Scientist: The target is a DUF465 domain-containing protein from Sphingomonadales: MSEHGQDLHSLFPQATDRLHDLKLNDAHFRTLADRYHALLGEITPIEDGTAPASDERLEDLKKQRLALLDQIGTLIAAEPA

The starting antibody Fv, numbered sequentially along each chain, is: VH: QVQLQQSDAELVKPGASVKISCKASGYTFIVSKMHWAKQKPEQGLEWIGYILVFAGLTKYNEKFKGKATLTADKSSSTAYMQLNSLTSEDSAVYFCKRDGPRHWGQGTTLTVSS VL: DIQMTQSPASLSVSVGETVTITCRASENIGKYLAWYQQKQGKSPQLLVYAISRLEDGVPSRFSGSGSGTQYSLKINSLQSEDFGSYYCQHLRSLPYTFGGGTRLEIK

The two are predicted to dock like this:
């Protein structure tokens, strides 16, 4: 299954060190990242035409993905405690 | 209803550039990828690349790197493909399509006249 | 890049006949295969995805099969609206290449 270049490092290339720090030190970040990757695992087969889904279902999953990316972006931009 | 409305046919001279538009409606444009394909007369289809709209992230078929540039305007829900340094080999019908195999634009015919 | 070899390039057939179109991939593409129908002057329309799943609204006379590198689209009891061009496409990895197409003409 291909991620099509949508891993977090590809989407936030300027934040490689920050992402590494969050992964090690922030449980909330790890929860959001896990959910993001789970959504990719659900969306990608639909986009690749290997799993059926209605347009409405795919749309909903993609909106959830963007919402998770917004939350992750907020954590990336926040100062470390 | 998902709709992808492409710009009108173009007749251009060799060496010029052209920008083909694809206006999307019926879905949330920003959360999706837009793909582009080329079909020459009496030939098959070639995948050009895609843009992931919210990120501006592009992926290209290596054959089209330097030839095609994909962009999107979130406020107008419009994807664009610019083709540079046109030659007769660029004369074709160009399609946009949303991610997944289901939704295609109507096609834009480009004729490069020498 | 994964190459898709589609055959035949063209066919002349009569209404009511059964037609088989094949695609061979240069590498294993698993279930990442779609078939399109294209009418003259129109955009491609999805017929079959994931090898054998029919898109909503596609008549049951269409069927897809195959695995690994060898795939087929079969049209049973061909109807007049089935004439046009047919393309396979893999969606396994970038770039997503198409077969060369099959033009289906009335005899």
């Amino acid at each position: 299954m291909s991620e099509h270049g949508q891993d977090l490092h590809s989407l936030f290339p300027q934040a490689t060190d920050r992402l590494h720090d969050l992964k090690l030190n922030d449980a909330h970040f790890r929860t959001l990242a896990d959910r993001y990757h789970a959504l990719l695992g659900e969306i990608t087969p639909i986009e690749d035409g290997t799993a059926p889904a209605s347009d409405e279902r795919l749309e909903d999953l993609k909106k959830q993905r963007l919402a998770l990316l917004d939350q992750i972006g907020t954590l990336i931009a926040a100062e470390p405690a | 209803q998902v709709q992808l409305q492409q710009s009108d046919a173009e007749l251009v001279k060799p060496g010029a550039s052209v920008k083909i538009s694809c206006k999307a409606s019926g879905y949330t444009f920003i959360v999706s990828k837009m793909h582009w394909a080329k079909q020459k007369p009496e030939q098959g289809l070639e995948w050009i690349g895609y843009i992931l709209v919210f990120a501006g992230l592009t992926k290209y078929n290596e054959k089209f790197k330097g030839k095609a540039t994909l962009t999107a305007d979130k406020s107008s829900s419009t994807a664009y493909m610019q083709l540079n340094s046109l030659t007769s080999e660029d004369s074709a019908v160009y399609f946009c399509k949303r991610d997944g195999p289901r939704h295609w634009g109507q096609g834009t015919t480009l004729t490069v006249s020498s | 890049d994964i190459q898709m070899t589609q055959s035949p390039a063209s066919l002349s057939v009569s209404v009511g006949e059964t037609v088989t179109i094949t695609c061979r991939a240069s590498e294993n593409i698993g279930k990442y295969l779609a078939w399109y129908q294209q009418k003259q002057g129109k955009s491609p329309q999805l017929l079959v995805y994931a090898i054998s799943r029919l898109e909503d609204g596609v008549p049951s006379r269409f069927s897809g099969s195959g695995s690994g590198t060898q795939y087929s689209l079969k049209i049973n009891s061909l109807q007049s609206e089935d004439f046009g061009s047919y393309y396979c496409q893999h969606l396994r990895s970038l770039p997503y290449t198409f077969g060369g197409g099959t033009r289906l003409e009335i005899k």

Colleague: The structures and effects discussed here are computational predictions assessed at the binding interface, not measurements.

Scientist: What does heavy L52Q do? The leucine in CDR-H2 rests against target Q6.

Colleague: The mutant is predicted to bind worse than the start. It has no reliable bound arrangement, so the glutamine's contacts are unknown. Giving up a nonpolar contact may be costly in this background.

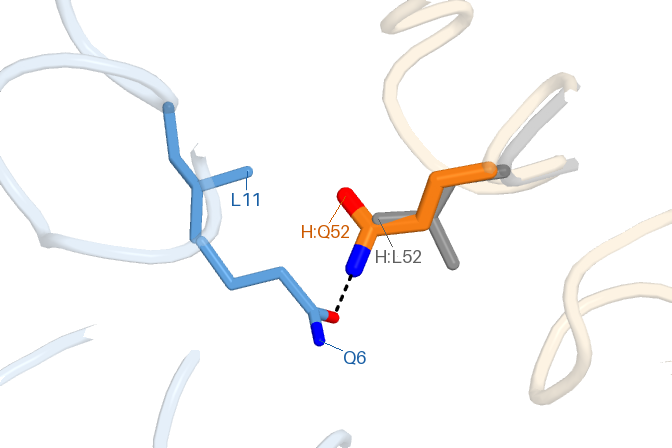
Heavy L52Q near target Q6 and L11, with the old side chain gray, the new one orange and the target's residues blue. In every panel, a dashed line is a polar contact in that particular model; the discussion ignores those that don't recur across predictions.

Scientist: And heavy P101L? That CDR-H3 proline only grazes target E47 and G49.

Colleague: It comes out ahead in the prediction and becomes the best design so far. Leucine settles against target G49. Glycine leaves its backbone exposed, and the longer side chain probably covers that surface better.

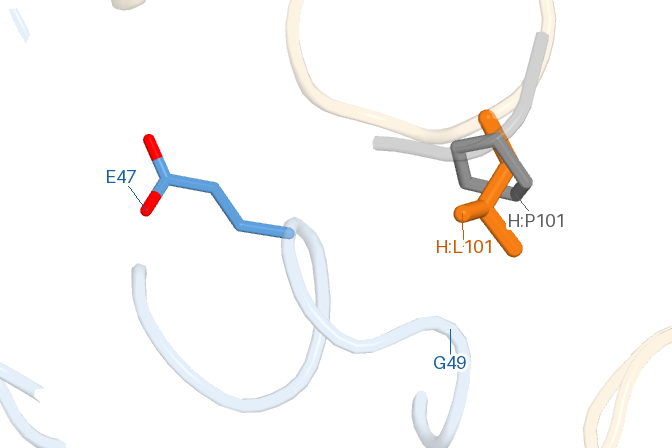
Heavy P101L with target E47 and G49.

Scientist: With heavy L101 kept, what about heavy A55V, where the CDR-H2 alanine just brushes target L11?

Colleague: That is expected to be a weaker binder, so alanine stays. Valine also makes only glancing contact with target L11, and the contacts don't explain the decline.

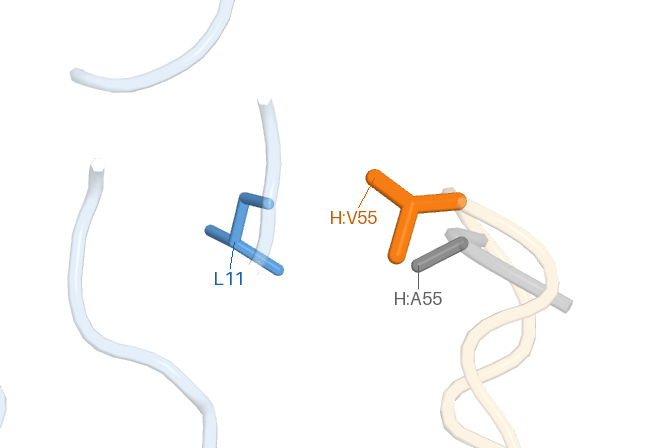
Heavy A55V beside target L11.

Scientist: Take heavy D99T + light Y32M + light Y49L. Heavy D99 forms a salt bridge with target K62 but sits against the like-charged E47. Light Y32 lies on target D48 and T50, and light Y49 on G49 and P52.

Colleague: The prediction puts it far behind the best design so far, with no dependable placement on the target. Losing the broad tyrosine rings along that target loop could matter, but the substitutions can't be judged separately.

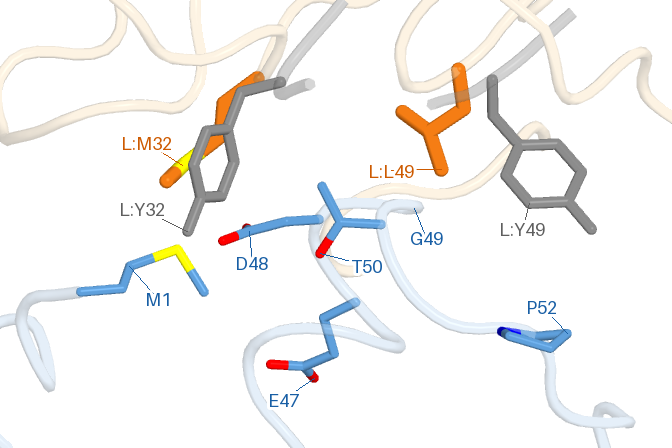
Light Y32M + light Y49L with target M1, E47, D48, G49, T50 and P52.

Scientist: Suppose heavy L52Q returns as heavy L52Q + heavy D99N, replacing the leucine on target Q6 and the aspartate between target E47 and K62.

Colleague: This mutant is predicted to bind far better and is now the best design so far. Heavy Q52 hydrogen-bonds to the backbone of target G5 and S10 and leans on L11. Heavy N99 hydrogen-bonds to target E47, so a neutral amide plausibly turns repulsion into attraction. Heavy K33 trades its salt bridge with target E47 for a hydrogen bond to the H4 backbone. Since heavy L52Q fell behind alone, its value may depend on heavy N99 or L101.

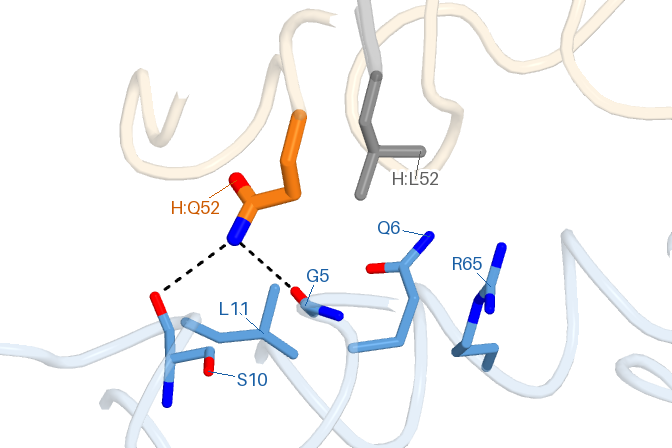
Heavy L52Q with target G5, Q6, S10, L11 and R65.

Scientist: Building on that, how does heavy R102H + light A50T fare? The CDR-H3 arginine has a salt bridge to target D55 and a hydrogen bond to the A53 backbone. Light A50 bonds backbone to backbone with target G49.

Colleague: A much weaker binder is expected, and no trustworthy complex emerges. Histidine is shorter and mostly uncharged, while threonine might crowd the close backbone approach. Either could be responsible.

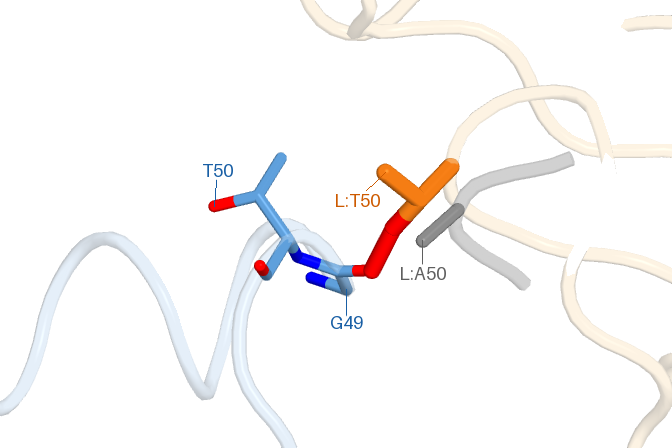
Light A50T with target G49 and T50.

Scientist: What about heavy K33N + heavy R102K + light L94G? Heavy K33 touches target H4 and bonds to its backbone, heavy R102 holds target A53 and D55, and light L94 lies on target E3, hydrogen-bonding through its own backbone.

Colleague: It comes out far behind in the prediction, and its position on the target is uncertain. Lysine keeps arginine's charge without its forked hydrogen-bonding group, and the other substitutions shorten side chains along the target's N-terminal loop. None can be singled out.

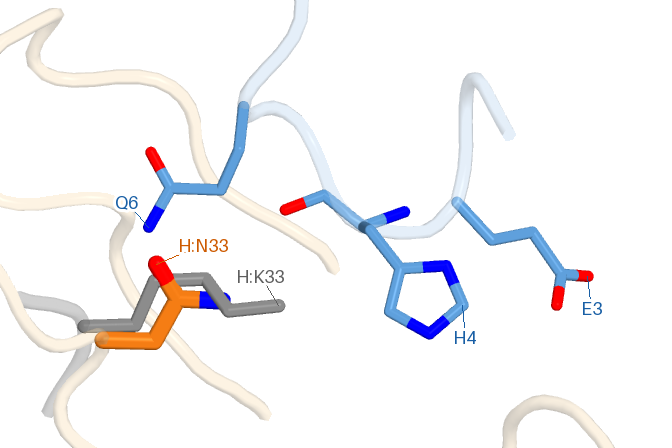
Heavy K33N, laid onto the earlier design's pose, with target E3, H4 and Q6.

Scientist: Consider heavy K59Y + light Y49W. The lysine hardly reaches target S2 and E3, and the framework tyrosine covers target G49 and P52.

Colleague: Predicted binding is much worse, again without a convincing bound structure. Tryptophan may be too bulky against that loop, though the heavy-chain substitution could also contribute.

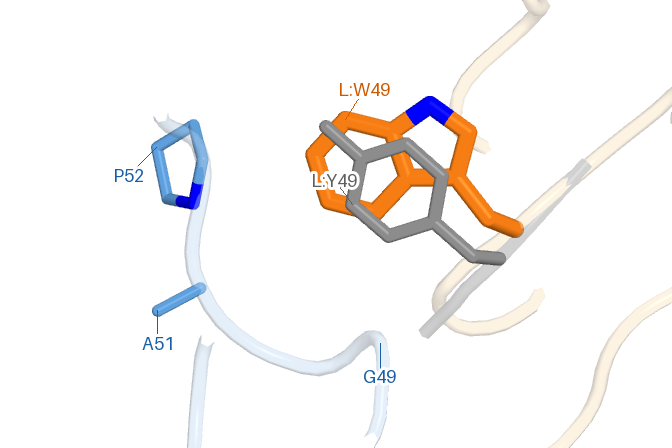
Light Y49W with target G49, A51 and P52.

Scientist: And heavy Y27D + heavy S32D + light R53L? Heavy Y27 skims target E59, heavy S32 hydrogen-bonds to target K62, and light R53 rests on target P52.

Colleague: This one is expected to be a stronger binder, and all three substitutions carry forward in the best design so far. Heavy D32 forms a salt bridge with target K62, although it lies near the like-charged E47. Heavy D27 only brushes target K63 and L66, and light L53 has little contact with target P52. Negative charge should suit the lysines on this helix, making the salt bridge a likely contributor, but no mutant isolates it.

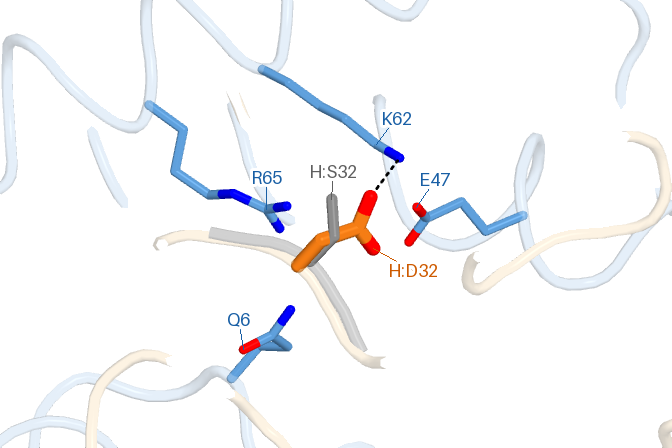
Heavy S32D with target Q6, E47, K62 and R65.

Scientist: What happens with heavy T28L + heavy L101V + light Y96M? Heavy T28 hydrogen-bonds to target E59 and nestles against E59, K62 and K63. Heavy L101 covers target G49, and light Y96 grazes target H4.

Colleague: In the prediction it falls far behind. Heavy L28 keeps the packing but has no hydroxyl for the hydrogen bond, and neither heavy V101 nor light M96 maintains contact with the target. Valine, like the original proline, may be too short to cover target G49, though any of these losses could count.

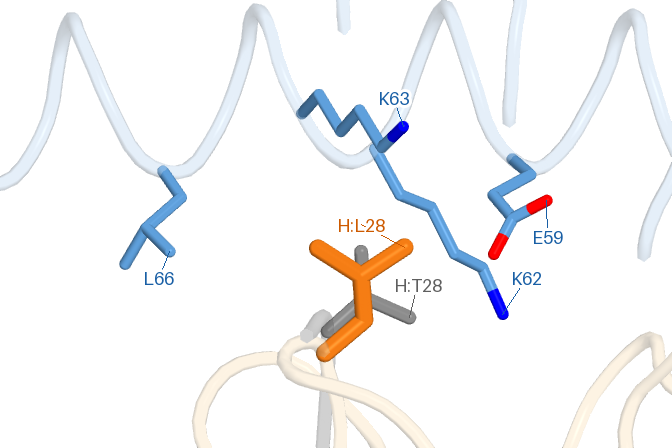
Heavy T28L with target E59, K62, K63 and L66.

Scientist: How about heavy Q52K + light L91Y + light L94D? Heavy Q52 bonds to the backbone of target G5 and S10 and touches L11. Light L91 is at the fringe of target E47 and D48, and light L94 sits on target E3.

Colleague: It is predicted to bind far worse, with no credible docking to inspect. Lysine cannot both donate and accept hydrogen bonds as glutamine does, and aspartate could repel target E3. Those are only possibilities, as is crowding by the tyrosine.

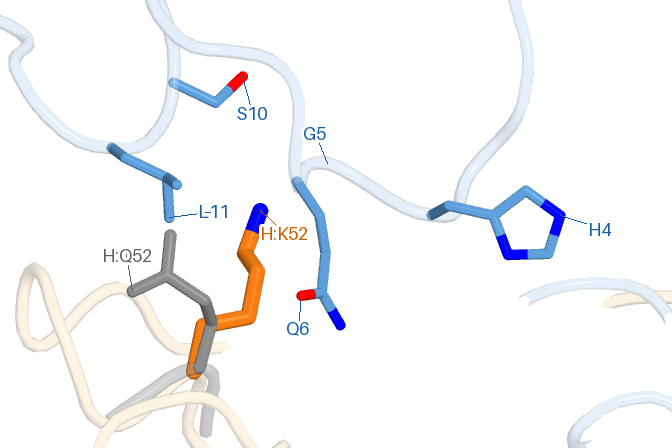
Heavy Q52K with target H4, G5, Q6, S10 and L11.

Scientist: What of heavy G100R + light L94Q? The CDR-H3 glycine scarcely meets target E47, and the leucine packs and hydrogen-bonds with target E3.

Colleague: The mutant is expected to be a far weaker binder. Heavy R100 gains a salt bridge to target D48, and light Q94 bonds to the target E3 backbone. However, heavy N99 loses target E47, and heavy R102 loses its bond to target A53. The added bulk may displace CDR-H3, costing more than the salt bridge returns.

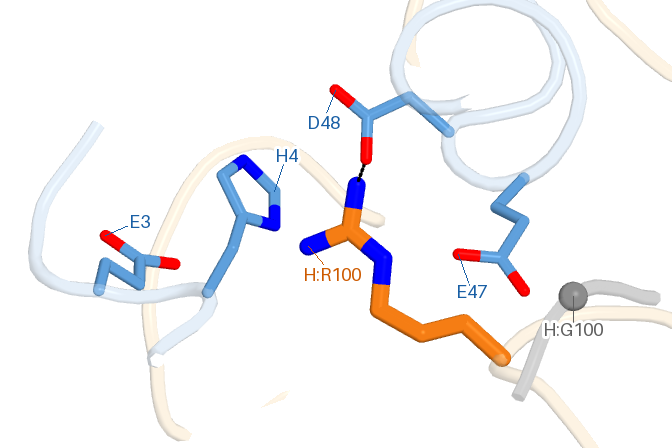
Heavy G100R with target E3, H4, E47 and D48.

Scientist: Then there is heavy K33P + light Y96Q. The lysine bonds to the target H4 backbone and lies along H4 and Q6, while the tyrosine has only slight contact with target H4.

Colleague: This comes out far behind in the prediction. Heavy P33 retains only target Q6, and light Q96 remains marginal. Heavy Q52 also loses its bond to target S10, and heavy R102 its links to target A53 and D55. Proline cannot donate a hydrogen bond and may reshape CDR-H1, but its effect isn't separable here.

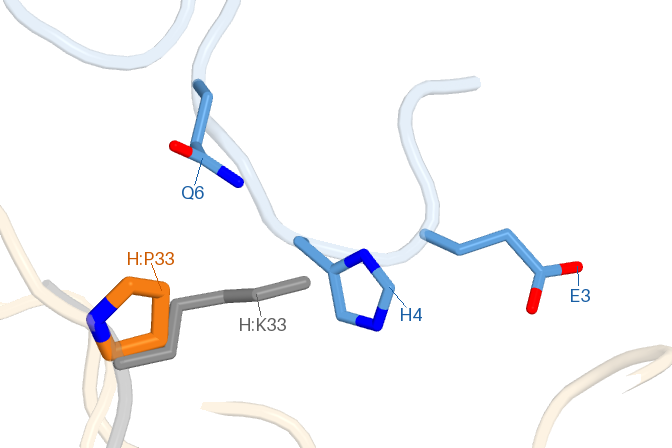
Heavy K33P with target E3, H4 and Q6.

Scientist: What does heavy R102Y do alone, replacing the arginine that engages target D55 and the A53 backbone?

Colleague: Binding is predicted to be far worse. Tyrosine makes neither interaction and merely brushes target I46 and G49. Heavy K33 gains a salt bridge to target E3, but heavy Y50 and Q52 lose hydrogen bonds to the target backbone. Arginine's charge and reach seem important, consistent with the mutants carrying histidine or lysine here.

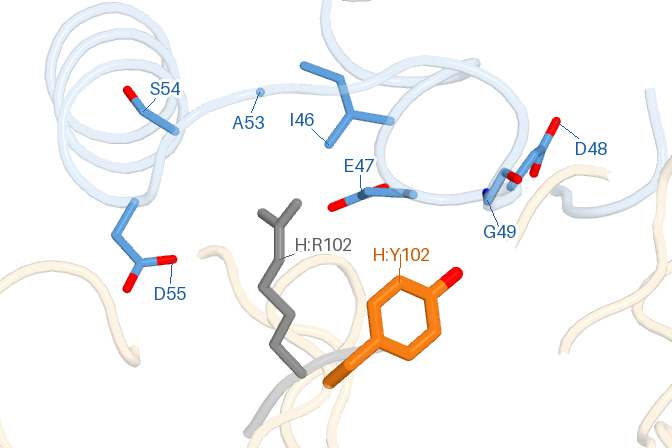
Heavy R102Y with target I46, E47, D48, G49, A53, S54 and D55.

Scientist: And light Y49D + light A50M? The tyrosine spans target G49 and P52, and the alanine touches target T50 and pairs backbones with G49.

Colleague: The expectation is a much weaker binder. Light D49 hydrogen-bonds to the target G49 backbone but gives up the ring's packing. Light M50 still touches target T50 but loses the backbone pairing. Heavy L101 also comes off target G49, and light Y32 off target D48, suggesting that the fit around this loop is disturbed.

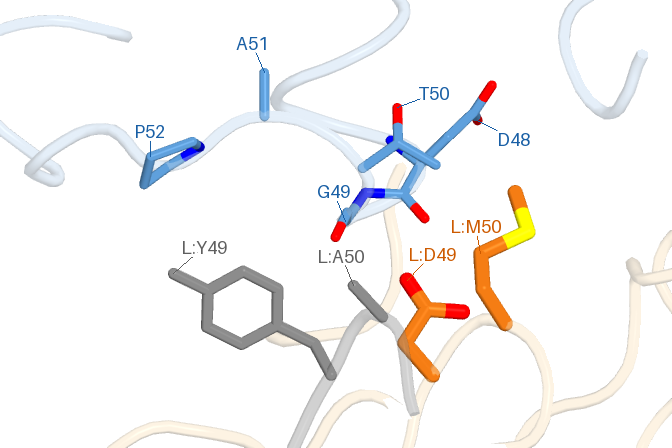
Light Y49D + light A50M with target D48, G49, T50, A51 and P52.

Scientist: What about heavy F54N? The CDR-H2 phenylalanine sits against target L11, F12 and L69.

Colleague: The prediction leaves it far behind. Asparagine only skims target L11, while heavy Q52 loses its bond to target S10 and heavy A55 its contact with target P13. A small polar side chain probably cannot cover this hydrophobic patch or steady its neighbors.

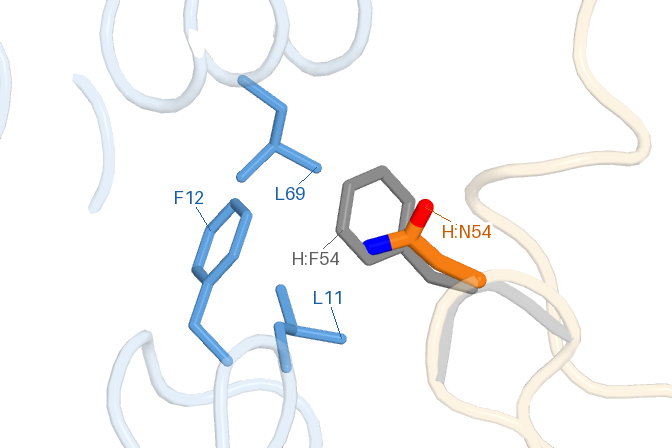
Heavy F54N with target L11, F12 and L69.

Scientist: Which design is best overall?

Colleague: The one with heavy Y27D + heavy S32D + heavy L52Q + heavy D99N + heavy P101L + light R53L. It has a confidently modelled interface and is predicted to bind far better than the start. Its sequence is: VH: QVQLQQSDAELVKPGASVKISCKASGDTFIVDKMHWAKQKPEQGLEWIGYIQVFAGLTKYNEKFKGKATLTADKSSSTAYMQLNSLTSEDSAVYFCKRNGLRHWGQGTTLTVSS VL: DIQMTQSPASLSVSVGETVTITCRASENIGKYLAWYQQKQGKSPQLLVYAISLLEDGVPSRFSGSGSGTQYSLKINSLQSEDFGSYYCQHLRSLPYTFGGGTRLEIK

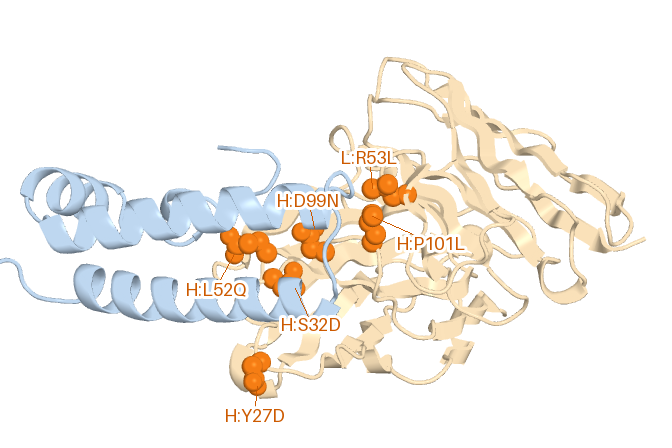
The whole final complex, with the target pale blue, the binder pale orange and side chains that differ from the start as orange spheres.

Scientist: So what does this target want from a binder?

Colleague: Single substitutions give the clearest evidence. The predictions favor a large hydrophobic ring at heavy 54 for target L11, F12 and L69, arginine at heavy 102 for target D55 and A53, leucine at heavy 101 over target G49, and alanine over valine at heavy 55.

Combined substitutions suggest the rest. Amides at heavy 52 and 99 work together, serving the target's N-terminal backbone and E47. Heavy D32 complements target K62, heavy T28 offers a hydroxyl to target E59, and heavy K33 and light L94 reach target H4 and E3. Light Y32, Y49 and the small A50 fit the target loop from D48 to P52.

The predictions argue against an acid at heavy 99 beside target E47, bulk at heavy 100 or light 50, and trading aromatic packing or established hydrogen bonds for an isolated new polar contact.